The target is MM9, with the sequence: MVLDVTKDHWLPYVLLAQLPVMVLFRKDNDEEAKKVEYIVRELAQEFDGLIRVFYVDINKAPEIAKKYNITTTPTVAFFHNGELKSVFTGAITKDQLRDEILKYLGLEHHHHHH

The starting minibinder is: MKISAEEVIKKLRKKLKEVDSEEKKRFIRFLIRALEIVKNRPSLDEGDLDFILDVIDSNPDFKLN

Predicted starting complex, target first:
Amino acid sequence: MVLDVTKDHWLPYVLLAQLPVMVLFRKDNDEEAKKVEYIVRELAQEFDGLIRVFYVDINKAPEIAKKYNITTTPTVAFFHNGELKSVFTGAITKDQLRDEILKYLGLEHHHHHH
Amino acid sequence: MKISAEEVIKKLRKKLKEVDSEEKKRFIRFLIRALEIVKNRPSLDEGDLDFILDVIDSNPDFKLN
């Protein structure tokens, strides 16, 4: 189960997390976001115990969206060690997100592009 | 601009003396404890501090689930 994070928990749950954090910025009743929500839930299961995964509802926590200039949904953002590391918008795929997760876990092939 | 956990804690302790709500005091103490545990492992900046101070000022009722 993926939890929604509000402004009160942003620091302790996301910025202070020891594991890499994947955050899906979304809003309710967004059909386009449903595919990404499904992808995010599958990855949360696949990497259970290795990453933290949260939702942020941009209408319920507009302060978080404003802080990181999130203007469209769905948007997937990765945080590690208190820092925003990467942001994905538009046609988000499971492979893109999995490759990014693997990068932060030190399990990817990147010796010629990074 | 980067800011140490010690500096964030220092600012939060000052804020703790200034707020009048027990819910706000409980929230601030929770944040201080979390920072004492993680120390400087996370790379925080002044914007993160400003964000949390704004949360404290704008949310009179803090509830952990």

All structures and binding outcomes here are computed predictions, untested by experiment.

What happens with D48E, which lengthens an acidic side chain in the binder's third helix?

Result: The mutant is predicted to bind more weakly. D48 rests against target L15 and forms a salt bridge with target K67, whereas the E48 mutant cannot be placed reliably. Glutamate keeps the charge, so side-chain length probably matters.

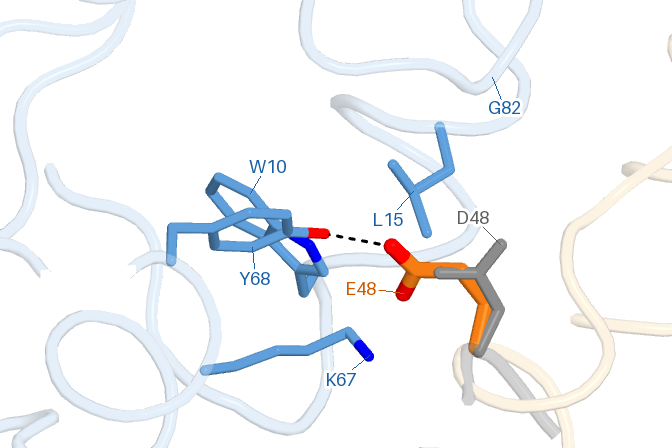
D48E, with the old side chain in gray, the new in orange, and target W10, L15, K67, Y68 and G82 in blue. Dashes in these pictures mark polar contacts in a single prediction; the text counts only contacts that most of the models share.

What does F27Y do by adding a hydroxyl to a ring in the binder's second helix?

Result: This mutant is predicted to bind more tightly and becomes the running best. Y27 keeps the contact with target D8 and adds a hydrogen bond to its backbone. That bond plausibly outweighs the one lost between binder N59 and target D8.

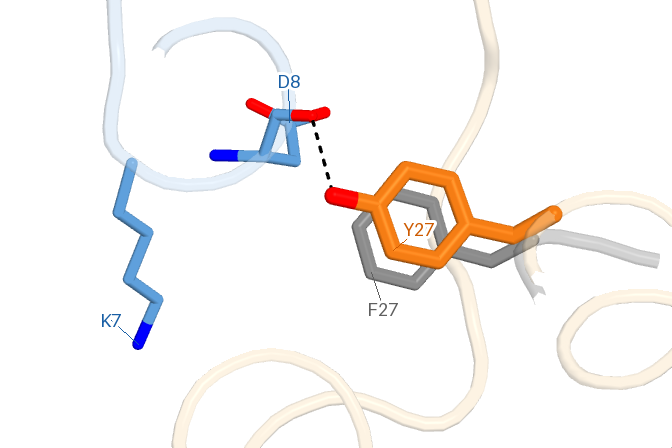
F27Y beside target K7 and D8.

With Y27 kept, how does V38Y fare in the loop after the binder's second helix?

Result: Predicted binding is far weaker. V38 touches target L16, and tyrosine reaches both L16 and Q18. The contacts do not explain the loss, though the ring may be too bulky for this loop.

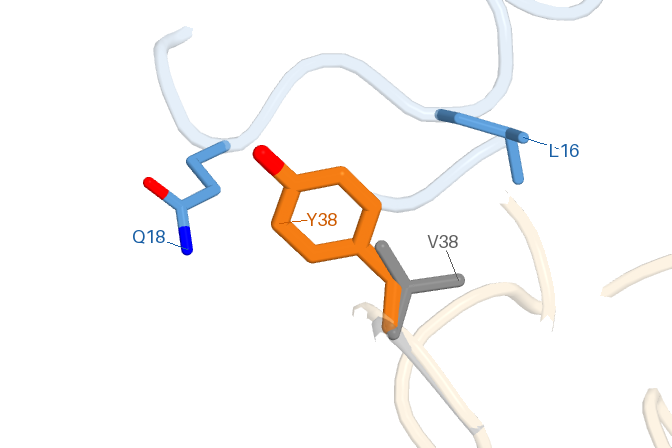
V38Y with target L16 and Q18.

What about P42N, a polar replacement in the same loop?

Result: The mutant is expected to bind much more weakly. P42 lies against target L16, but with asparagine no dependable complex emerges. Proline probably supplies both a nonpolar surface and a rigid backbone.

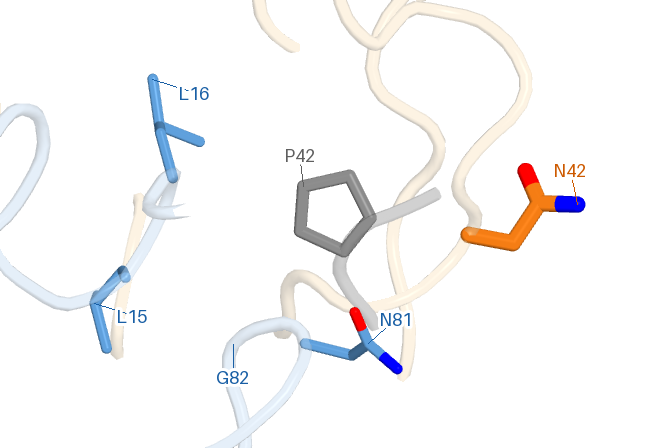
P42N overlaid on the earlier design's pose, near target L15, L16, N81 and G82.

How does the binder respond to S43Q, a longer polar side chain one position along?

Result: It is predicted to bind about as tightly, so the running best stands. Q43 keeps the backbone-to-backbone hydrogen bond with target N81 and still touches target E83. Serine's hydrogen bond to E83 goes, while binder N59 regains its bond to target D8, perhaps an even trade.

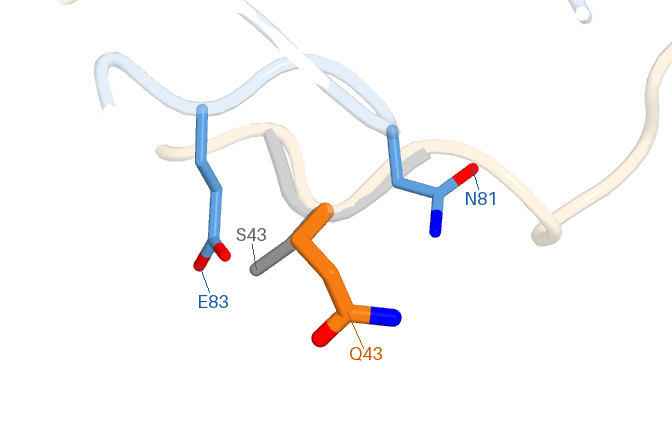
S43Q next to target N81 and E83.

What follows from F62L, in the loop near the binder's C terminus?

Result: Modelled binding weakens sharply. F62 leans on target D8, and the leucine mutant has no trustworthy placement. A broad, flat ring may cover this spot in a way leucine cannot.

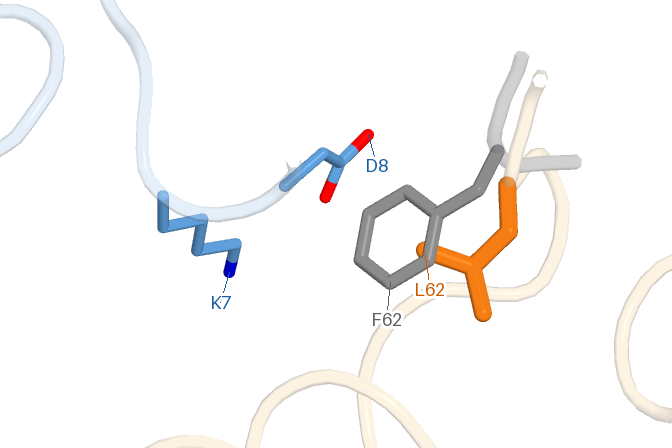
F62L near target K7 and D8.

What if L44I moves a side-chain branch closer to the backbone, in the loop before the binder's third helix?

Result: The mutant is predicted to bind far more weakly. L44 only grazes target L11, L15 and L16, and I44 holds no consistent contact. Since the two are equal in size and similarly hydrophobic, shape is the likely cause.

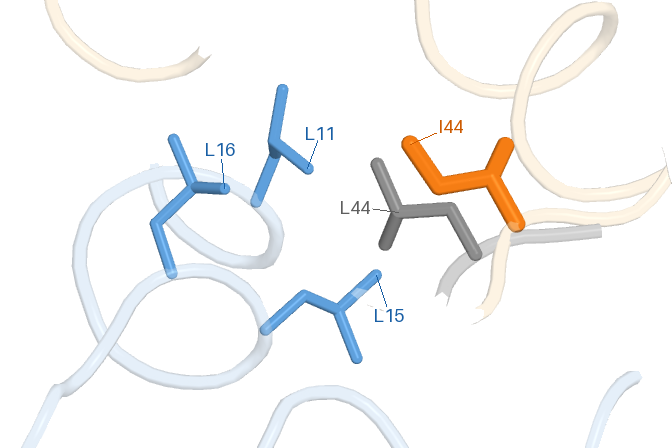
L44I with target L11, L15 and L16.

How does the same swap play out as L31I, in the binder's second helix?

Result: Much weaker binding is predicted. Both side chains meet target L11 and P12. Elsewhere, the backbone of binder D61 gains a hydrogen bond to target D8, while binder D48 loses touch with target L15. Isoleucine's branching may shift how the helices sit.

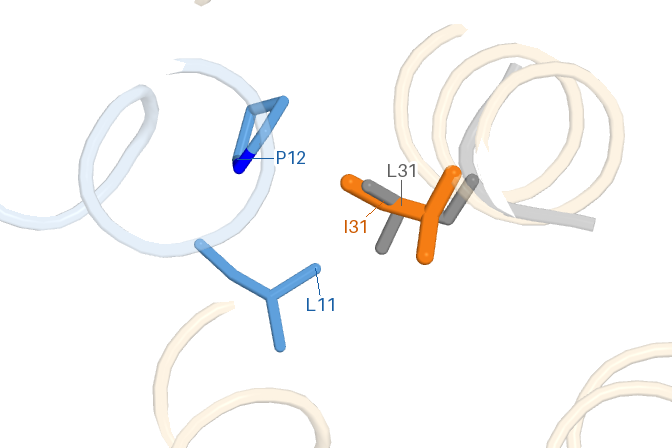
L31I beside target L11 and P12.

What does F51W do by enlarging a ring in the binder's third helix?

Result: This mutant is computed to bind far more weakly. F51 nestles among target K7, W10, E63, I64 and K67, whereas tryptophan leaves the binding arrangement uncertain. The pocket, probably lined by nonpolar groups and the carbon stems of charged residues, seems too snug for a double ring.

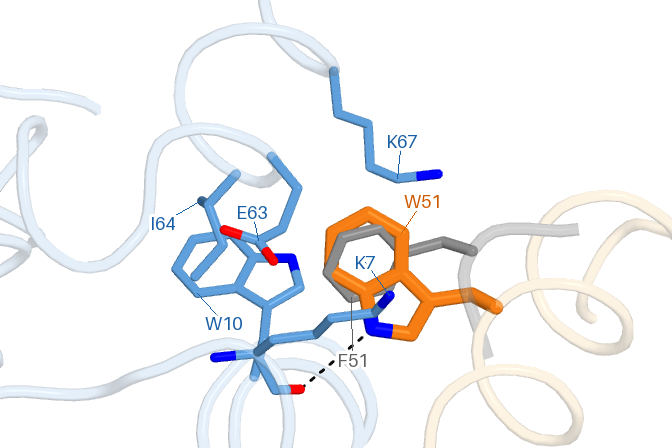
F51W among target K7, W10, E63, I64 and K67.

What happens when the binder loop takes V38Y and S43Q together?

Result: The double mutant is predicted to bind more weakly. Y38 keeps valine's contact with target L16, reaches target Q18 and hydrogen-bonds to the backbone of target A17. Position 43, however, loses its bonds to target N81 and E83 and only brushes the latter. Accommodating tyrosine may pull that part of the loop away.

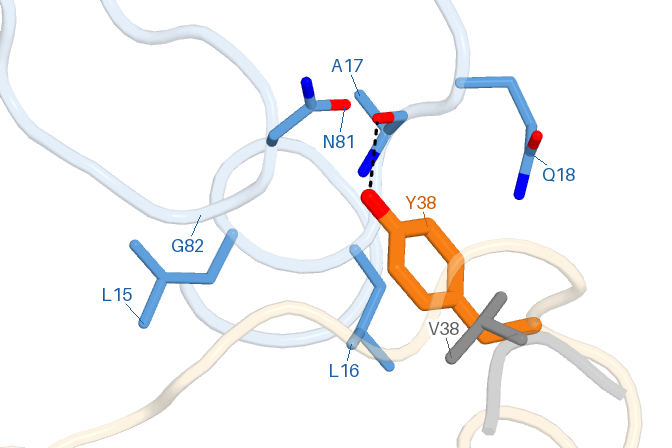
V38Y in the double mutant, with target L15, L16, A17, Q18, N81 and G82.

And what if S43Q is paired with I52T, in the binder's third helix?

Result: Tighter binding is predicted, and both changes join the running best. Q43 keeps the backbone bond to target N81 and touches target E83 without serine's hydrogen bond. The smaller, more polar T52 only skims target L11, where isoleucine rested. Meanwhile binder N40 hydrogen-bonds to target N81, binder L44 settles against target L15, and binder N59 bonds to target D8.

Because S43Q alone made little difference, I52T appears to matter, at least alongside Q43. A smaller residue may let the nearby loop sit closer.

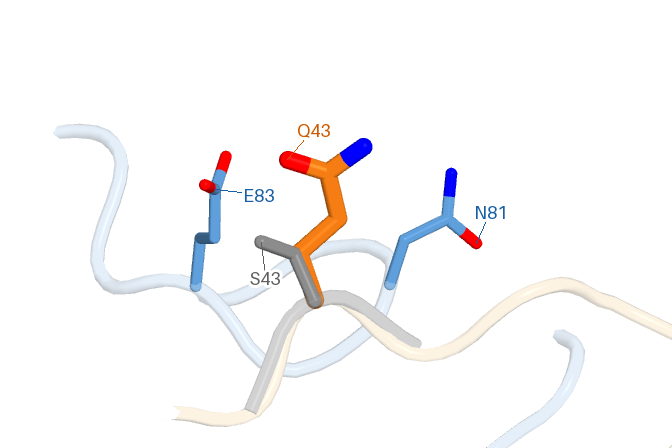
S43Q in the double mutant, beside target N81 and E83.

From this running best, what is the effect of V55W in the binder's third helix?

Result: The mutant is expected to bind much more weakly. V55 sits against target K7 and D8, and with tryptophan no convincing complex forms. There is probably too little room for so large a ring.

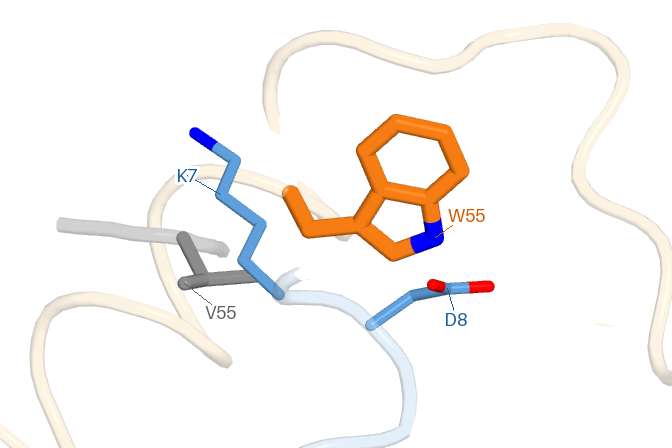
V55W with target K7 and D8.

What if D48L trades the binder's aspartate for a nonpolar side chain of similar shape?

Result: Predicted binding falls steeply, and the binder's position becomes uncertain. Leucine could in principle touch target L15 as D48 does, but it cannot form the salt bridge with target K67, which suggests that the charge matters.

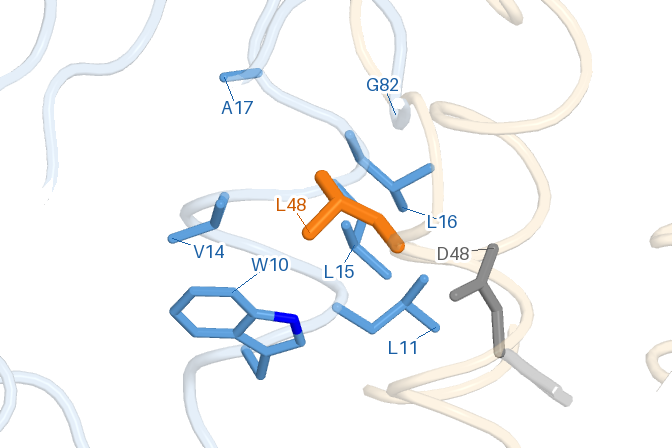
D48L overlaid on the earlier design's pose, with target W10, L11, V14, L15, L16, A17 and G82.

How does L44F, an aromatic replacement in the binder loop, compare?

Result: It is predicted to bind more weakly. L44 now rests on target L11 and L15, while F44 meets target L16 instead. Binder N40 and Q43 lose their hydrogen bonds to target N81, and Q43 leaves target E83. New contacts from binder V38, P42 and T52 to target Q18, N81 and L11, respectively, apparently do not compensate.

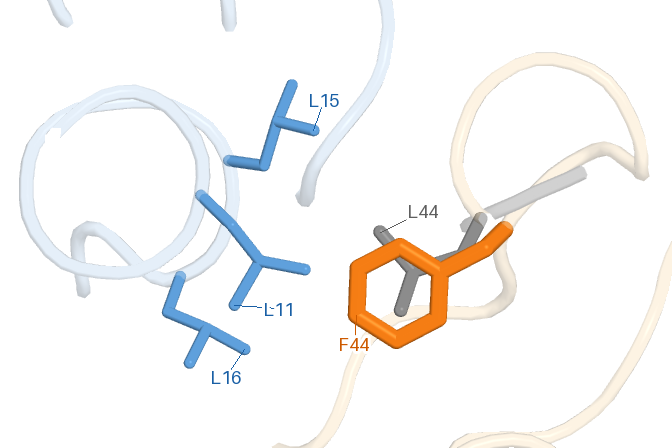
L44F near target L11, L15 and L16.

What happens when L44F comes with K63P, in the binder's tail?

Result: The pair is modelled to bind far more weakly. F44 again trades target L11 and L15 for L16, binder T52 gains contact with L11, and the same links to target N81 and E83 disappear. Lysine and proline at binder position 63 both just brush target H9, so the contacts do not explain the larger drop. Proline may restrict the tail's backbone.

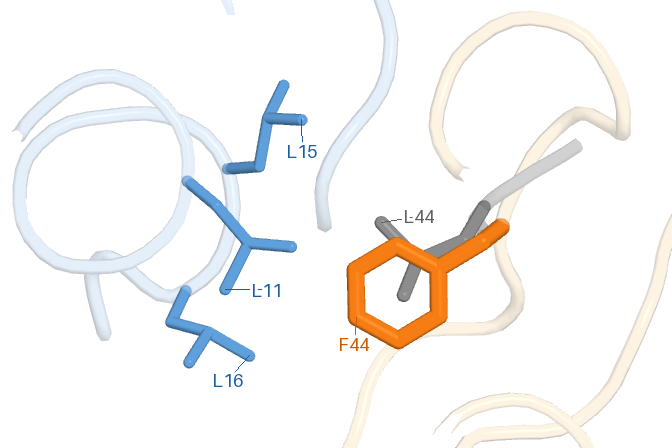
L44F in the double mutant, with target L11, L15 and L16.

What does reversing a binder charge with D48K do?

Result: Far weaker binding is predicted. Where D48 touches target L15 and pairs with target K67, the lysine mutant finds no reliable fit, plausibly because like charges repel. Taken with glutamate and leucine, this points to a need for a short, acidic side chain.

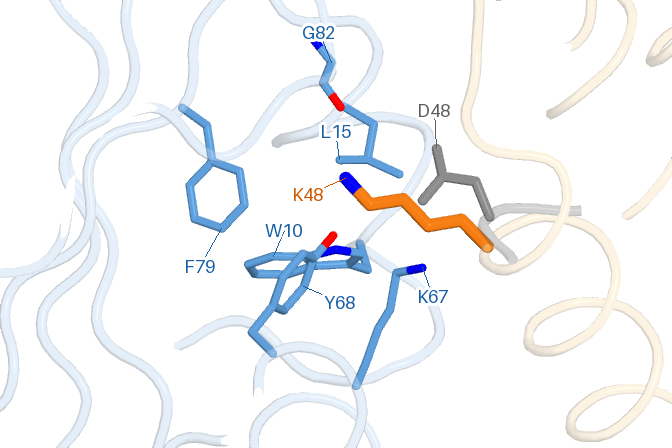
D48K overlaid on the earlier design's pose, with target W10, L15, K67, Y68, F79 and G82.

What about I37K, which puts a charge at the end of the binder's second helix?

Result: The mutant is predicted to bind more tightly, and K37 enters the running best. Neither residue keeps a lasting contact with the target, so the contacts offer no explanation. Lysine may suit a solvent-facing helix end better than isoleucine does.

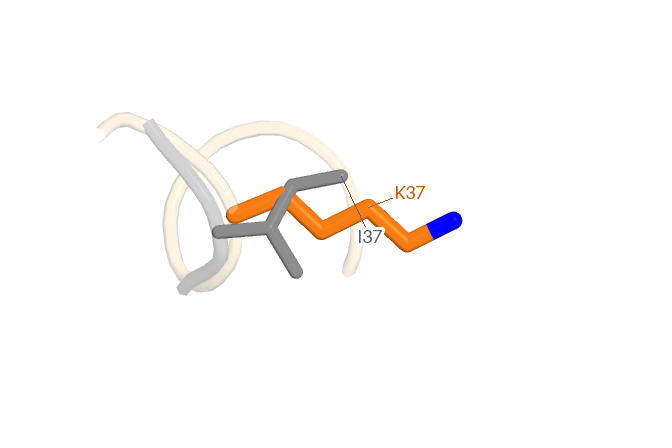
I37K, with no target residue close enough to be drawn.

How do Q43H and L44Y fare as neighboring rings in the binder loop?

Result: Together they are expected to bind much more weakly. Q43 engages target N81 and E83, and L44 covers target L11 and L15, but the mutant cannot be positioned with confidence. Neither change can be singled out, although L44F suggests that a ring at position 44 contributes.

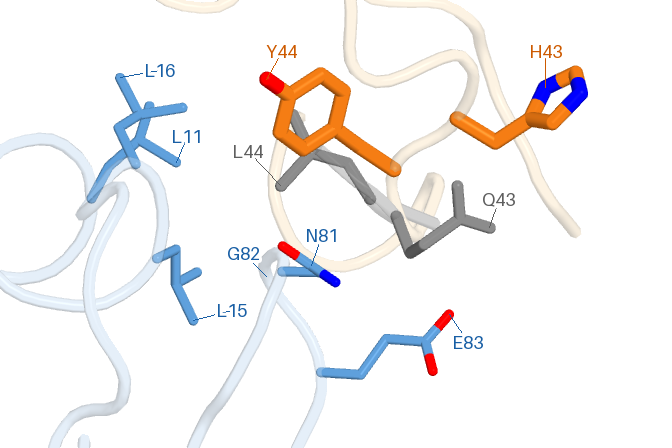
Q43H and L44Y with target L11, L15, L16, N81, G82 and E83.

What does V38Y do in a binder that now carries K37, Q43 and T52?

Result: It is predicted to bind far more weakly. Tyrosine adds target Q18 to valine's contact with target L16, but the backbones of binder K39 and N40 lose their hydrogen bonds to Q18, and binder N59 leaves target K7. The ring appears to displace interactions worth more than its own.

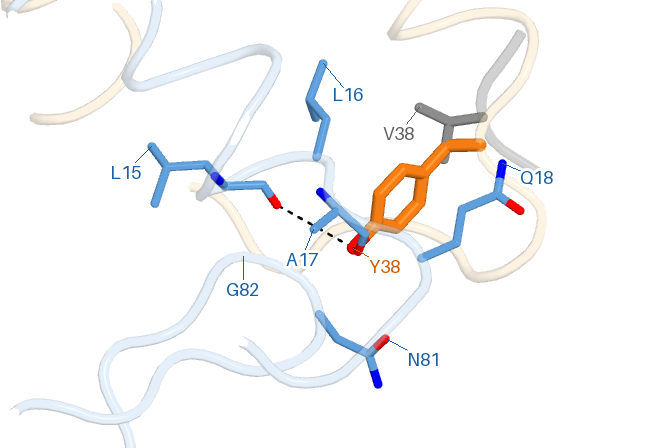
V38Y alongside target L15, L16, A17, Q18, N81 and G82.

The best design overall carries F27Y, I37K, S43Q and I52T, and is predicted to bind far more tightly than the start, with a confidently modelled interface. Its sequence is: MKISAEEVIKKLRKKLKEVDSEEKKRYIRFLIRALEKVKNRPQLDEGDLDFTLDVIDSNPDFKLN

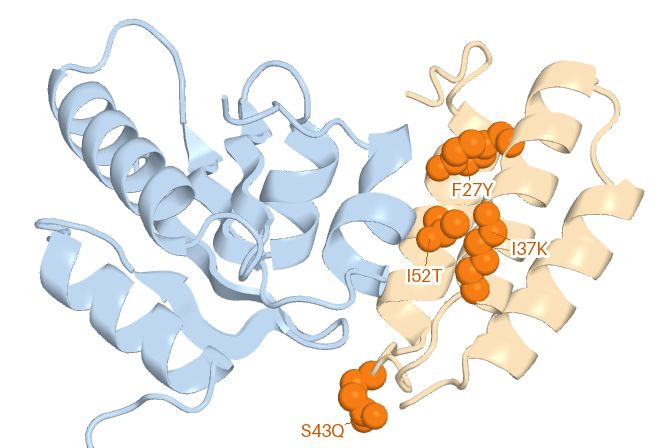
The whole final complex, with the target in pale blue, the binder in pale orange and the side chains that differ from the start as orange spheres.

Against MM9, the predictions favor closely fitted nonpolar side chains over target L11, P12, L15 and L16: leucine at binder positions 31 and 44, valine at 38 and proline at 42, accompanied by F30 and L35. In the binder's third helix they favor aspartate at 48 to pair with target K67, phenylalanine at 51 for the pocket by target W10 and I64, and a compact valine at 55. Around target D8 they favor aromatic rings, with binder Y27 bonding to the target backbone and binder F62 lying alongside.

They also favor a binder loop that keeps its hydrogen bonds to target Q18 and N81, glutamine at 43 paired with threonine at 52, and lysine at 37, away from direct contact. The changes to avoid in the binder are larger rings at 38, 44, 51 or 55, isoleucine at 31 or 44, loss of the ring at 42 or 62, a longer, neutral or positive residue at 48, and probably proline at 63. A side chain that touches more of this target does not necessarily improve predicted binding, especially when its neighbors lose their own contacts.